# Shaping a minibinder for Immunity protein 35

The target is Immunity protein 35 from Thermomonosporaceae, or possibly one domain of it.

Target sequence: METTMSLELELLAELRGALAEHEIRSEVRDEVAGLAVDTDAPGVYLWVFVSFTGRFFSWARGNHQHPVNDMAGTARRIATHVQGLHLLGGGE

Starting binder: MSKEEREKLIKELEELIKKAREKGNAEGYDALRKQLGLVLSEQPISKPELEEIKKAIEKYKKQ

The predicted pose of the binder on its target:
């Protein structure tokens, strides 16, 4: 089953709320149907999309996926990834 | 890559993603989204990465 753009945006908005519980800021970008997750590096974002079937969030160029029905697990994995980018970025 | 080149790639990818959705092309939709994520990043794009983006655009333009 294909997903619609409005369903994609709703799922991303829900994920944004879950990330806020981890104190991670993000913004839904309607024009690209994506979620721009803040990192500690200014202007550097982790982009999250919804798969065609609407069943998975995907990030890191598709290298990571997680089911949309597990918002808390998705948010936790993204928070861990963002923390890993901060450590690798080491420029602070 | 120039800011103008980056914007052009984003627009092309968005158009192809829209067409893939209309055609029900799940493989194309997901593949193009991976490339869009790279192009939306302000980080440098390597030459192999840029070639992959252009190949994906050309592949799904034919469909």
């Amino acid at each position: 089953m294909e997903t619609t753009m409005s369903l994609e945006l709703e799922l991303l908005a829900e994920l944004r709320g879950a990330l806020a519980e981890h104190e991670i800021r993000s913004e839904v970008r309607d024009e690209v149907a994506g979620l721009a997750v803040d990192t500690d590096a200014p202007g550097v974002y982790l982009w999250v999309f919804v798969s065609f079937t609407g069943r998975f969030f995907s990030w890191a160029r598709g290298n990571h996926q997680h089911p949309v029905n597990d918002m808390a697990g998705t948010a936790r994995r993204i928070a861990t990834h963002v923390q890993g980018l901060h450590l690798l970025g080491g420029g602070e | 890559m120039s800011k103008e080149e980056r914007e052009k790639l984003i627009k092309e990818l968005e158009e192809l993603i829209k067409k893939a959705r209309e055609k029900g092309n799940a493989e194309g939709y997901d593949a193009l989204r991976k490339q869009l994520g790279l192009v939306l990043s302000e980080q440098p794009i390597s030459k192999p990465e840029l070639e992959e983006i252009k190949k994906a655009i050309e592949k799904y333009k034919k469909q």

Every structure and every change in binding described here comes from computation, and none has been measured.

## 1. Histidines at positions 21 and 40

What does R21H/L40H do to the starting binder, our first template? The candidate ranks far lower.

In the template, Arg21 on helix 1 forms a salt bridge with the target's Glu8, hydrogen-bonds to its Thr3 backbone and rests against its Met5. Leu40, on binder helix 2, lies against target Val32 and Trp47. Histidine has neither arginine's reach nor leucine's oily surface, but the candidate cannot be placed reliably on the target, and either replacement could be responsible.

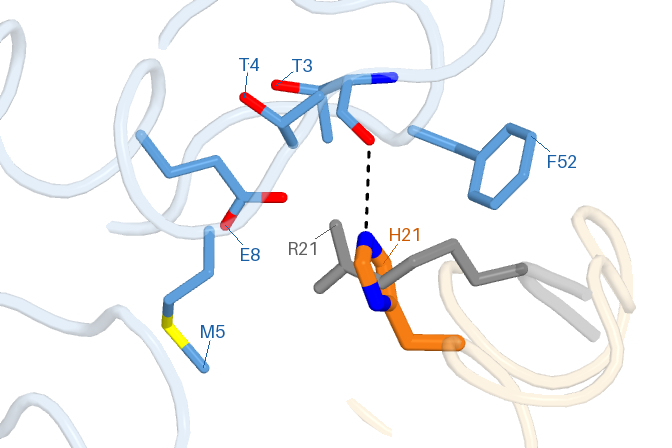
R21H is shown near target Thr3, Met5 and Glu8, with the old side chain gray, the new one orange and target residues blue. These views use one predicted model apiece and draw its polar contacts as dashes; the discussion ignores those that don't recur across predictions.

## 2. Alanine at position 40

How does the binder respond to L40A alone? Predicted affinity is lower.

No dependable bound arrangement emerges, so the new contacts are unknown. Alanine's methyl group probably cannot cover the nonpolar surface of target Val32 and Trp47 as leucine does.

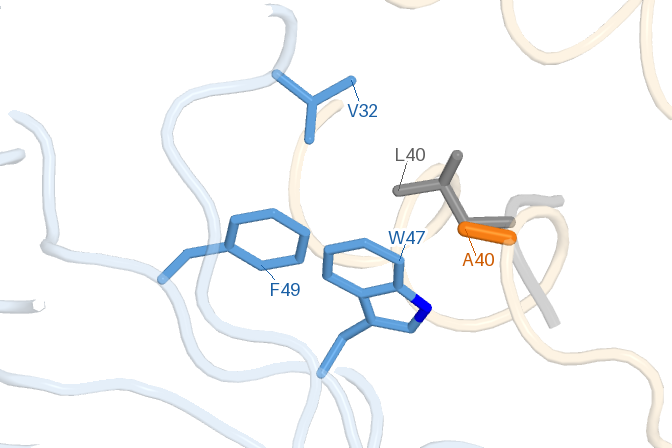
L40A is shown with target Val32, Trp47 and Phe49.

## 3. Tyrosine at position 40

And what of a larger side chain, L40Y? This candidate also ranks lower than the template.

Tyrosine keeps the contact with target Trp47 but exchanges target Val32 for Phe49. Aromatic neighbours do not guarantee a good site for a ring, and leucine's branched shape may simply fit better here. The binder keeps Leu40.

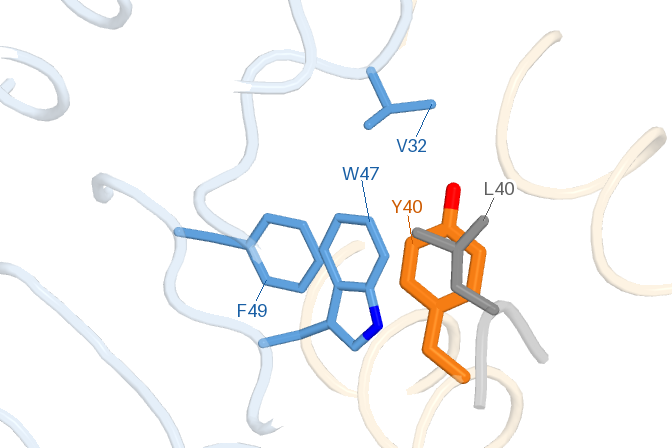
L40Y appears beside target Val32, Trp47 and Phe49.

## 4. Phenylalanine at position 29

What happens when Y29F removes a hydroxyl from helix 2? The candidate is expected to be a stronger binder, and it becomes the template.

The hydrogen bond to target Glu8 disappears, while the ring stays against target Phe52. Binder Arg33 moves its hydrogen bond from the target backbone at Val32 to Val50, and binder Leu36 and Glu42 pick up contacts with target Val32 and Gly43, respectively. A hydroxyl must shed water to enter an interface, and this one's bond may not have repaid that cost.

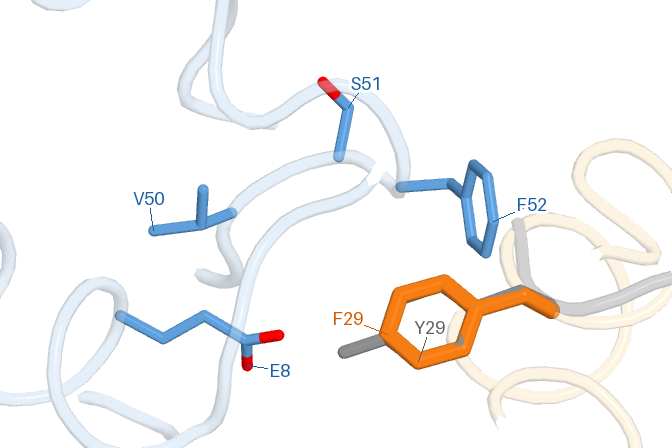
Y29F is drawn with target Glu8, Val50, Ser51 and Phe52.

## 5. Tryptophan at 40, isoleucine at 42

How does L40W/E42I fare, with added nonpolar bulk in helix 2 and the following loop? Its predicted affinity is far lower.

In the template, Leu40 meets target Val32 and Trp47, and Glu42 touches target Gly43. The candidate has no trustworthy placement to compare with these. A poorly fitting tryptophan would agree with the earlier preference for leucine, though isoleucine may contribute too.

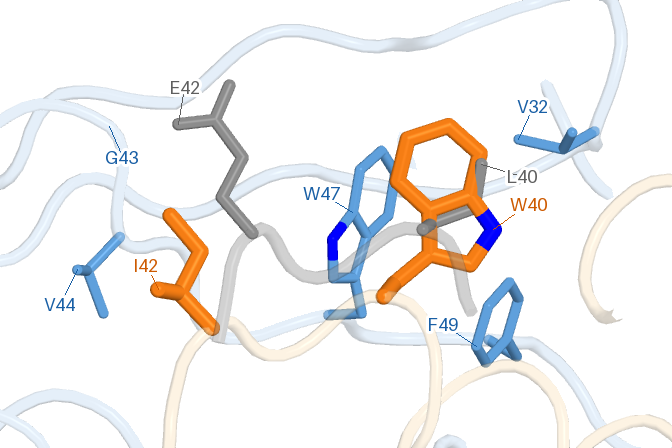
L40W/E42I is shown with target Val32, Gly43, Val44, Trp47 and Phe49.

## 6. Tryptophan at 24, histidine at 29

Where does G24W/F29H land? It ranks lower, and the template stands.

Gly24, in a binder loop, only grazes target Phe52, whereas tryptophan lies against both that ring and target Met1. Binder His29 retains the Phe52 contact, and binder Arg21 gains one. These additions do not explain the decline. Histidine may be too polar for this patch, or the loop may need glycine's flexibility.

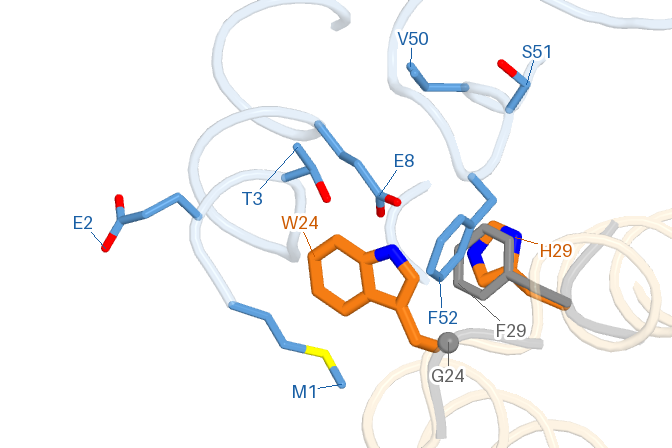
G24W/F29H appears with target residues including Met1, Glu8 and Phe52.

## 7. Valine at 21, threonine at 30

What follows when R21V/D30T exchanges two charged side chains for branched ones? A much weaker binder is expected.

Valine gives up arginine's bonds to target Glu8 and the Thr3 backbone, and merely brushes target Glu2 and Phe52. On helix 2, binder Asp30 touches target Ser51 and hydrogen-bonds to the Phe52 backbone, but threonine finds no lasting partner. Two likely polar anchors vanish together, so their shares of the loss are unknown.

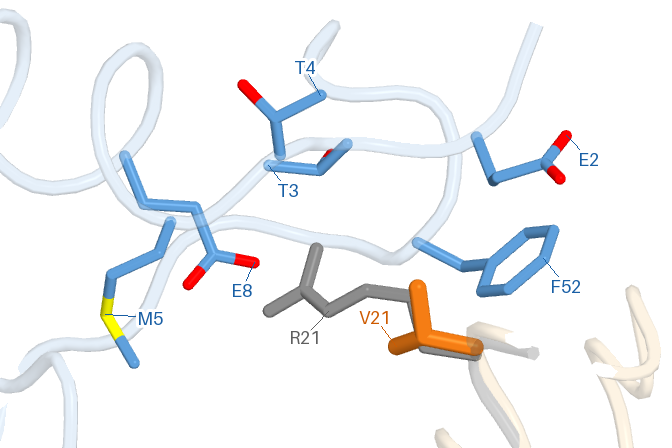
R21V is drawn near target Glu2, Thr3, Glu8 and Phe52.

## 8. Isoleucines at positions 21 and 43

How about R21I/Q43I? The candidate ranks far below the template.

Binder Ile21 reaches target Met1 but cannot reproduce arginine's bonds to target Thr3 and Glu8. In the binder loop, Ile43 touches target Val44 as glutamine does, and elsewhere binder Phe29 adds a contact with target Ser51. Losing Arg21 is the likelier cause, since each candidate without it has fallen sharply, although always alongside a second replacement.

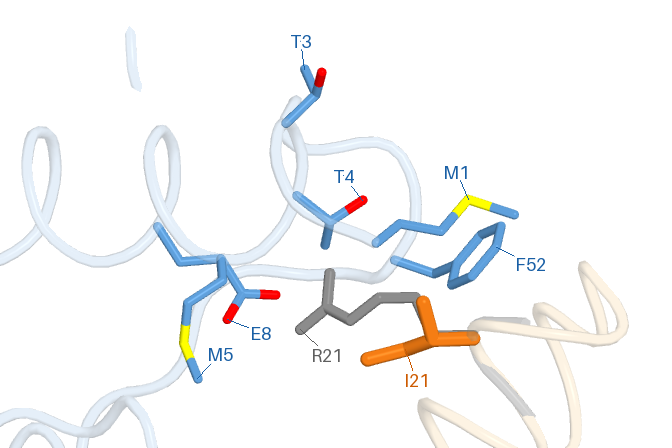
R21I is shown with target Met1, Thr3, Met5 and Glu8.

## 9. Leucine at 14, aspartate at 49

What comes of replacing two glutamates, through E14L/E49D? Predicted affinity is higher, and both replacements enter the template.

On helix 1, Leu14 takes over glutamate's contact with target Val32, plausibly a better match for that nonpolar side chain. On helix 3, the shorter Asp49 preserves the salt bridge to target Arg61. Either could supply the gain, which comes even though binder Leu36 and Glu42 let go of target Val32 and Gly43.

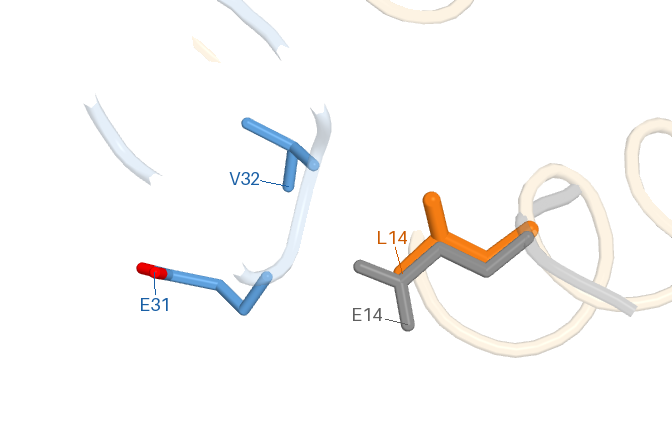
E14L appears beside target Glu31 and Val32.

## 10. Glycine at position 26

What is the effect of A26G, which takes a methyl group off helix 2? The ranking is essentially unchanged, and the template keeps Ala26.

Alanine sits against target Phe52, which glycine scarcely reaches. That small contact appears to contribute little.

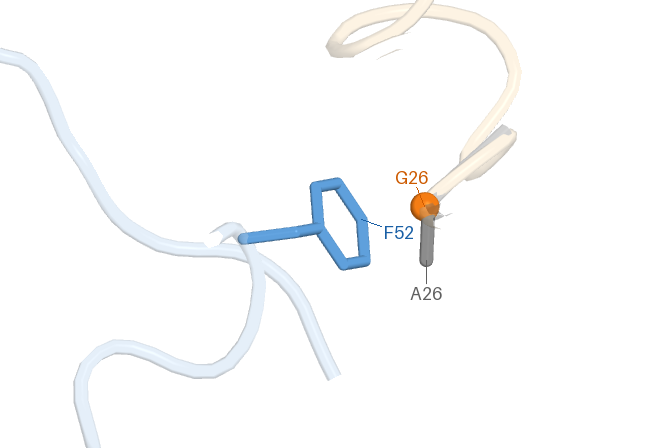
A26G is shown next to target Phe52.

## 11. Asparagine at position 41

How does S41N, in the loop after helix 2, affect the binder? The candidate ranks higher and takes over as the template.

Serine only skims the target's Gly43, Val44, Tyr45 and Trp47. Asparagine settles against Val44 and Tyr45 and hydrogen-bonds to both the Tyr45 backbone and Trp47. Next door, binder Glu42 now touches target Gly43, and their backbones share a hydrogen bond. The longer amide seems to reach polar groups on the target strand that serine cannot, perhaps steadying the whole loop.

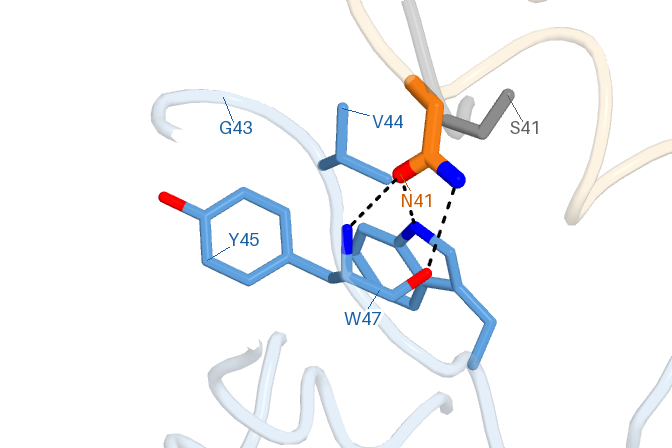
S41N is drawn with target Gly43, Val44, Tyr45 and Trp47.

## 12. Isoleucine at position 33

What does R33I, removing a charge from helix 2, do? Predicted affinity stays about level, and the replacement is not carried forward.

Arginine forms a salt bridge with target Glu8, hydrogen-bonds to the target's Val50 backbone and lies on its Phe49. Isoleucine keeps only the Phe49 contact, while binder Phe29 gains one with target Ser51. Nonpolar packing can apparently make up for the polar bonds at this position.

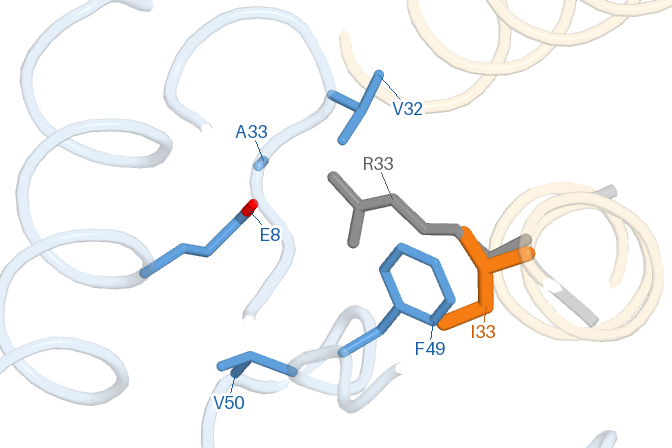
R33I appears with target Glu8, Val32, Phe49 and Val50.

## 13. Threonine at 26, proline at 42

Which way does A26T/E42P move the prediction? This candidate is expected to be a weaker binder.

Threonine touches target Phe52 as alanine does. Proline contacts target Gly43 and Val44, but the backbone hydrogen bond to Gly43 is gone, and binder Asn41 no longer rests against target Tyr45. Proline lacks a backbone NH and restricts loop shape, which makes it a reasonable suspect, though threonine cannot be cleared.

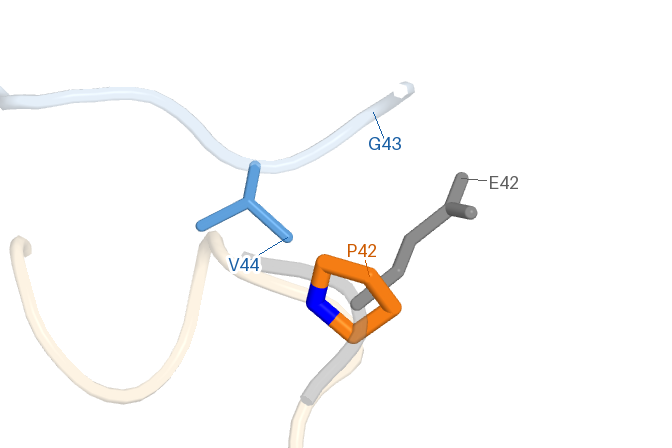
E42P is shown beside target Gly43 and Val44.

## 14. Lysine at position 43

What if Q43K puts a positive charge in the same loop? It ranks about even with the template, which retains Gln43.

Both side chains touch target Val44, and lysine adds a hydrogen bond to the backbone of target Glu92. That residue ends the chain and may be too mobile to offer much of a hold.

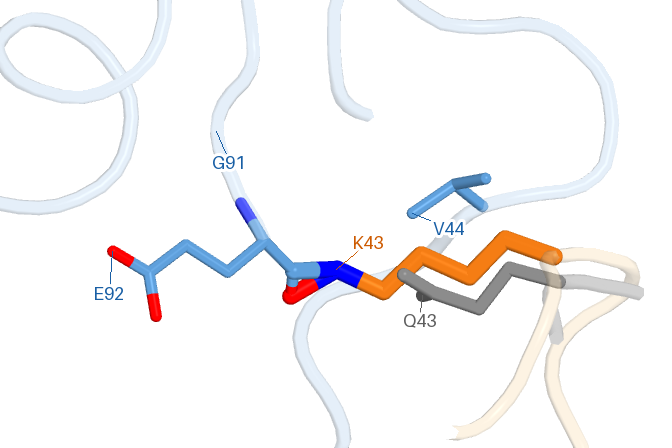
Q43K is drawn with target Val44, Gly91 and Glu92.

## 15. Methionine at position 41

How does N41M, a nonpolar chain in place of an amide, compare? Predicted affinity is lower, so Asn41 stays in the binder.

Methionine makes only glancing contact and loses the hydrogen bonds to target Tyr45 and Trp47. Binder Glu42 also loses its packing and backbone bond with target Gly43. Taken with serine's showing, this suggests that the site needs both reach and hydrogen-bonding groups.

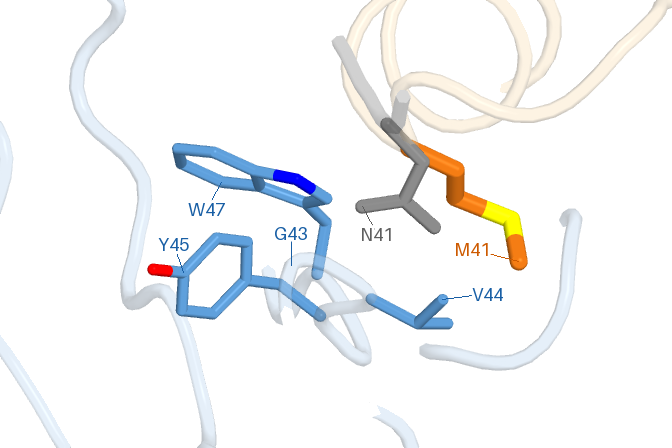
N41M appears near target Gly43, Val44, Tyr45 and Trp47.

## 16. Isoleucine at position 38

Does moving a side-chain branch on helix 2, through L38I, matter? The ranking hardly moves, and the template is unchanged.

Isoleucine lies against target Arg61, which leucine only just reaches in the template, but binder Gln35 loses its hydrogen bond to that arginine. The two effects may cancel.

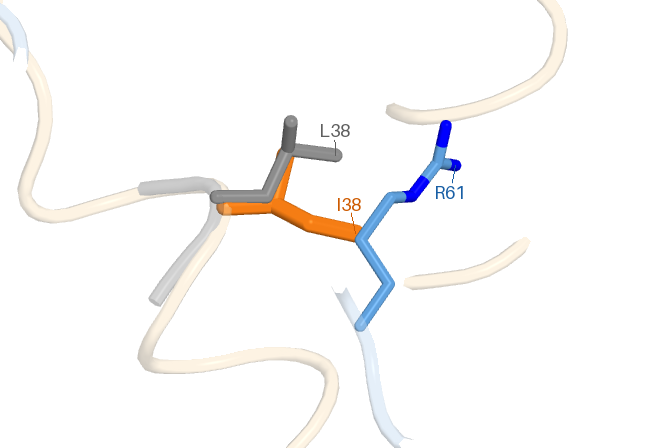
L38I is shown beside target Arg61.

## 17. Phenylalanine at 33, valine at 34, isoleucine at 38

What results from combining R33F/K34V/L38I along helix 2? The candidate is expected to be a stronger binder, and all three replacements are kept.

Binder Phe33 gives up arginine's bonds to target Glu8 and Val50, holds on to target Phe49 and adds target Met5, both suitable partners for a nonpolar ring. Binder Val34 keeps lysine's contact with target Arg61 but not Gly62, and binder Ile38 also meets Arg61.

Elsewhere, binder Arg21 gains packing and a backbone hydrogen bond at target Thr4, and binder Phe29 reaches target Ser51. The binder loses Gln35's bond to Arg61, Leu36's contact with Phe49 and Asn41's contact with target Val44. Since L38I alone is neutral, the gain probably involves R33F, K34V or the combination.

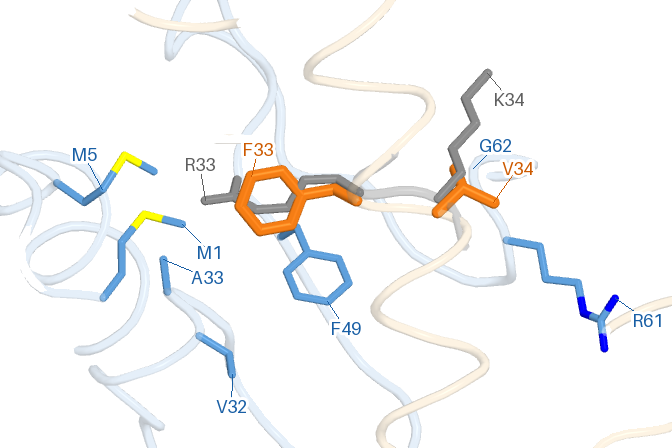
R33F and K34V are drawn with target residues including Met5, Phe49, Arg61 and Gly62.

## The resulting binder

Candidate 17 is the best overall and ranks far higher than the starting binder. It carries E14L/Y29F/R33F/K34V/L38I/S41N/E49D.

Final sequence: MSKEEREKLIKELLELIKKAREKGNAEGFDALFVQLGIVLNEQPISKPDLEEIKKAIEKYKKQ

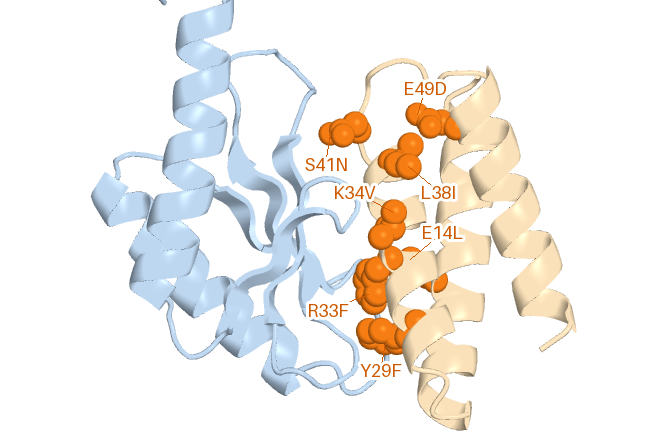
The whole final complex is shown with the target pale blue, the binder pale orange and the side chains that differ from the start as orange spheres.

## What does this target want from a binder?

The predictions favor a nonpolar face centred on helix 2. Binder Phe29 covers target Met5, Ser51 and Phe52, binder Phe33 meets target Met5 and Phe49, and binder Leu40 lies against target Val32 and Trp47. Single replacements support the binder's Phe29 and Leu40. Its Phe33, Leu14 (against target Val32), and Val34 and Ile38 (against target Arg61) are favored only as parts of combinations.

Around that face, the predictions favor polar side chains that reach the target's backbone. The clearest is binder Asn41, which bonds to the target's Tyr45 backbone and to its Trp47, alongside a backbone bond between binder Glu42 and target Gly43. Paired replacements also suggest keeping binder Arg21 near the target's N-terminus, binder Asp30 at the target's Phe52 backbone, and an acid at binder position 49 facing target Arg61.

The predictions disfavor alanine or aromatic rings at binder position 40 and serine or methionine at 41, and, less certainly, losing Arg21, histidine at 29 or proline at 42. Glycine at 26 and lysine at 43 make little difference. An added contact does not by itself raise predicted affinity, and a lost hydrogen bond need not lower it.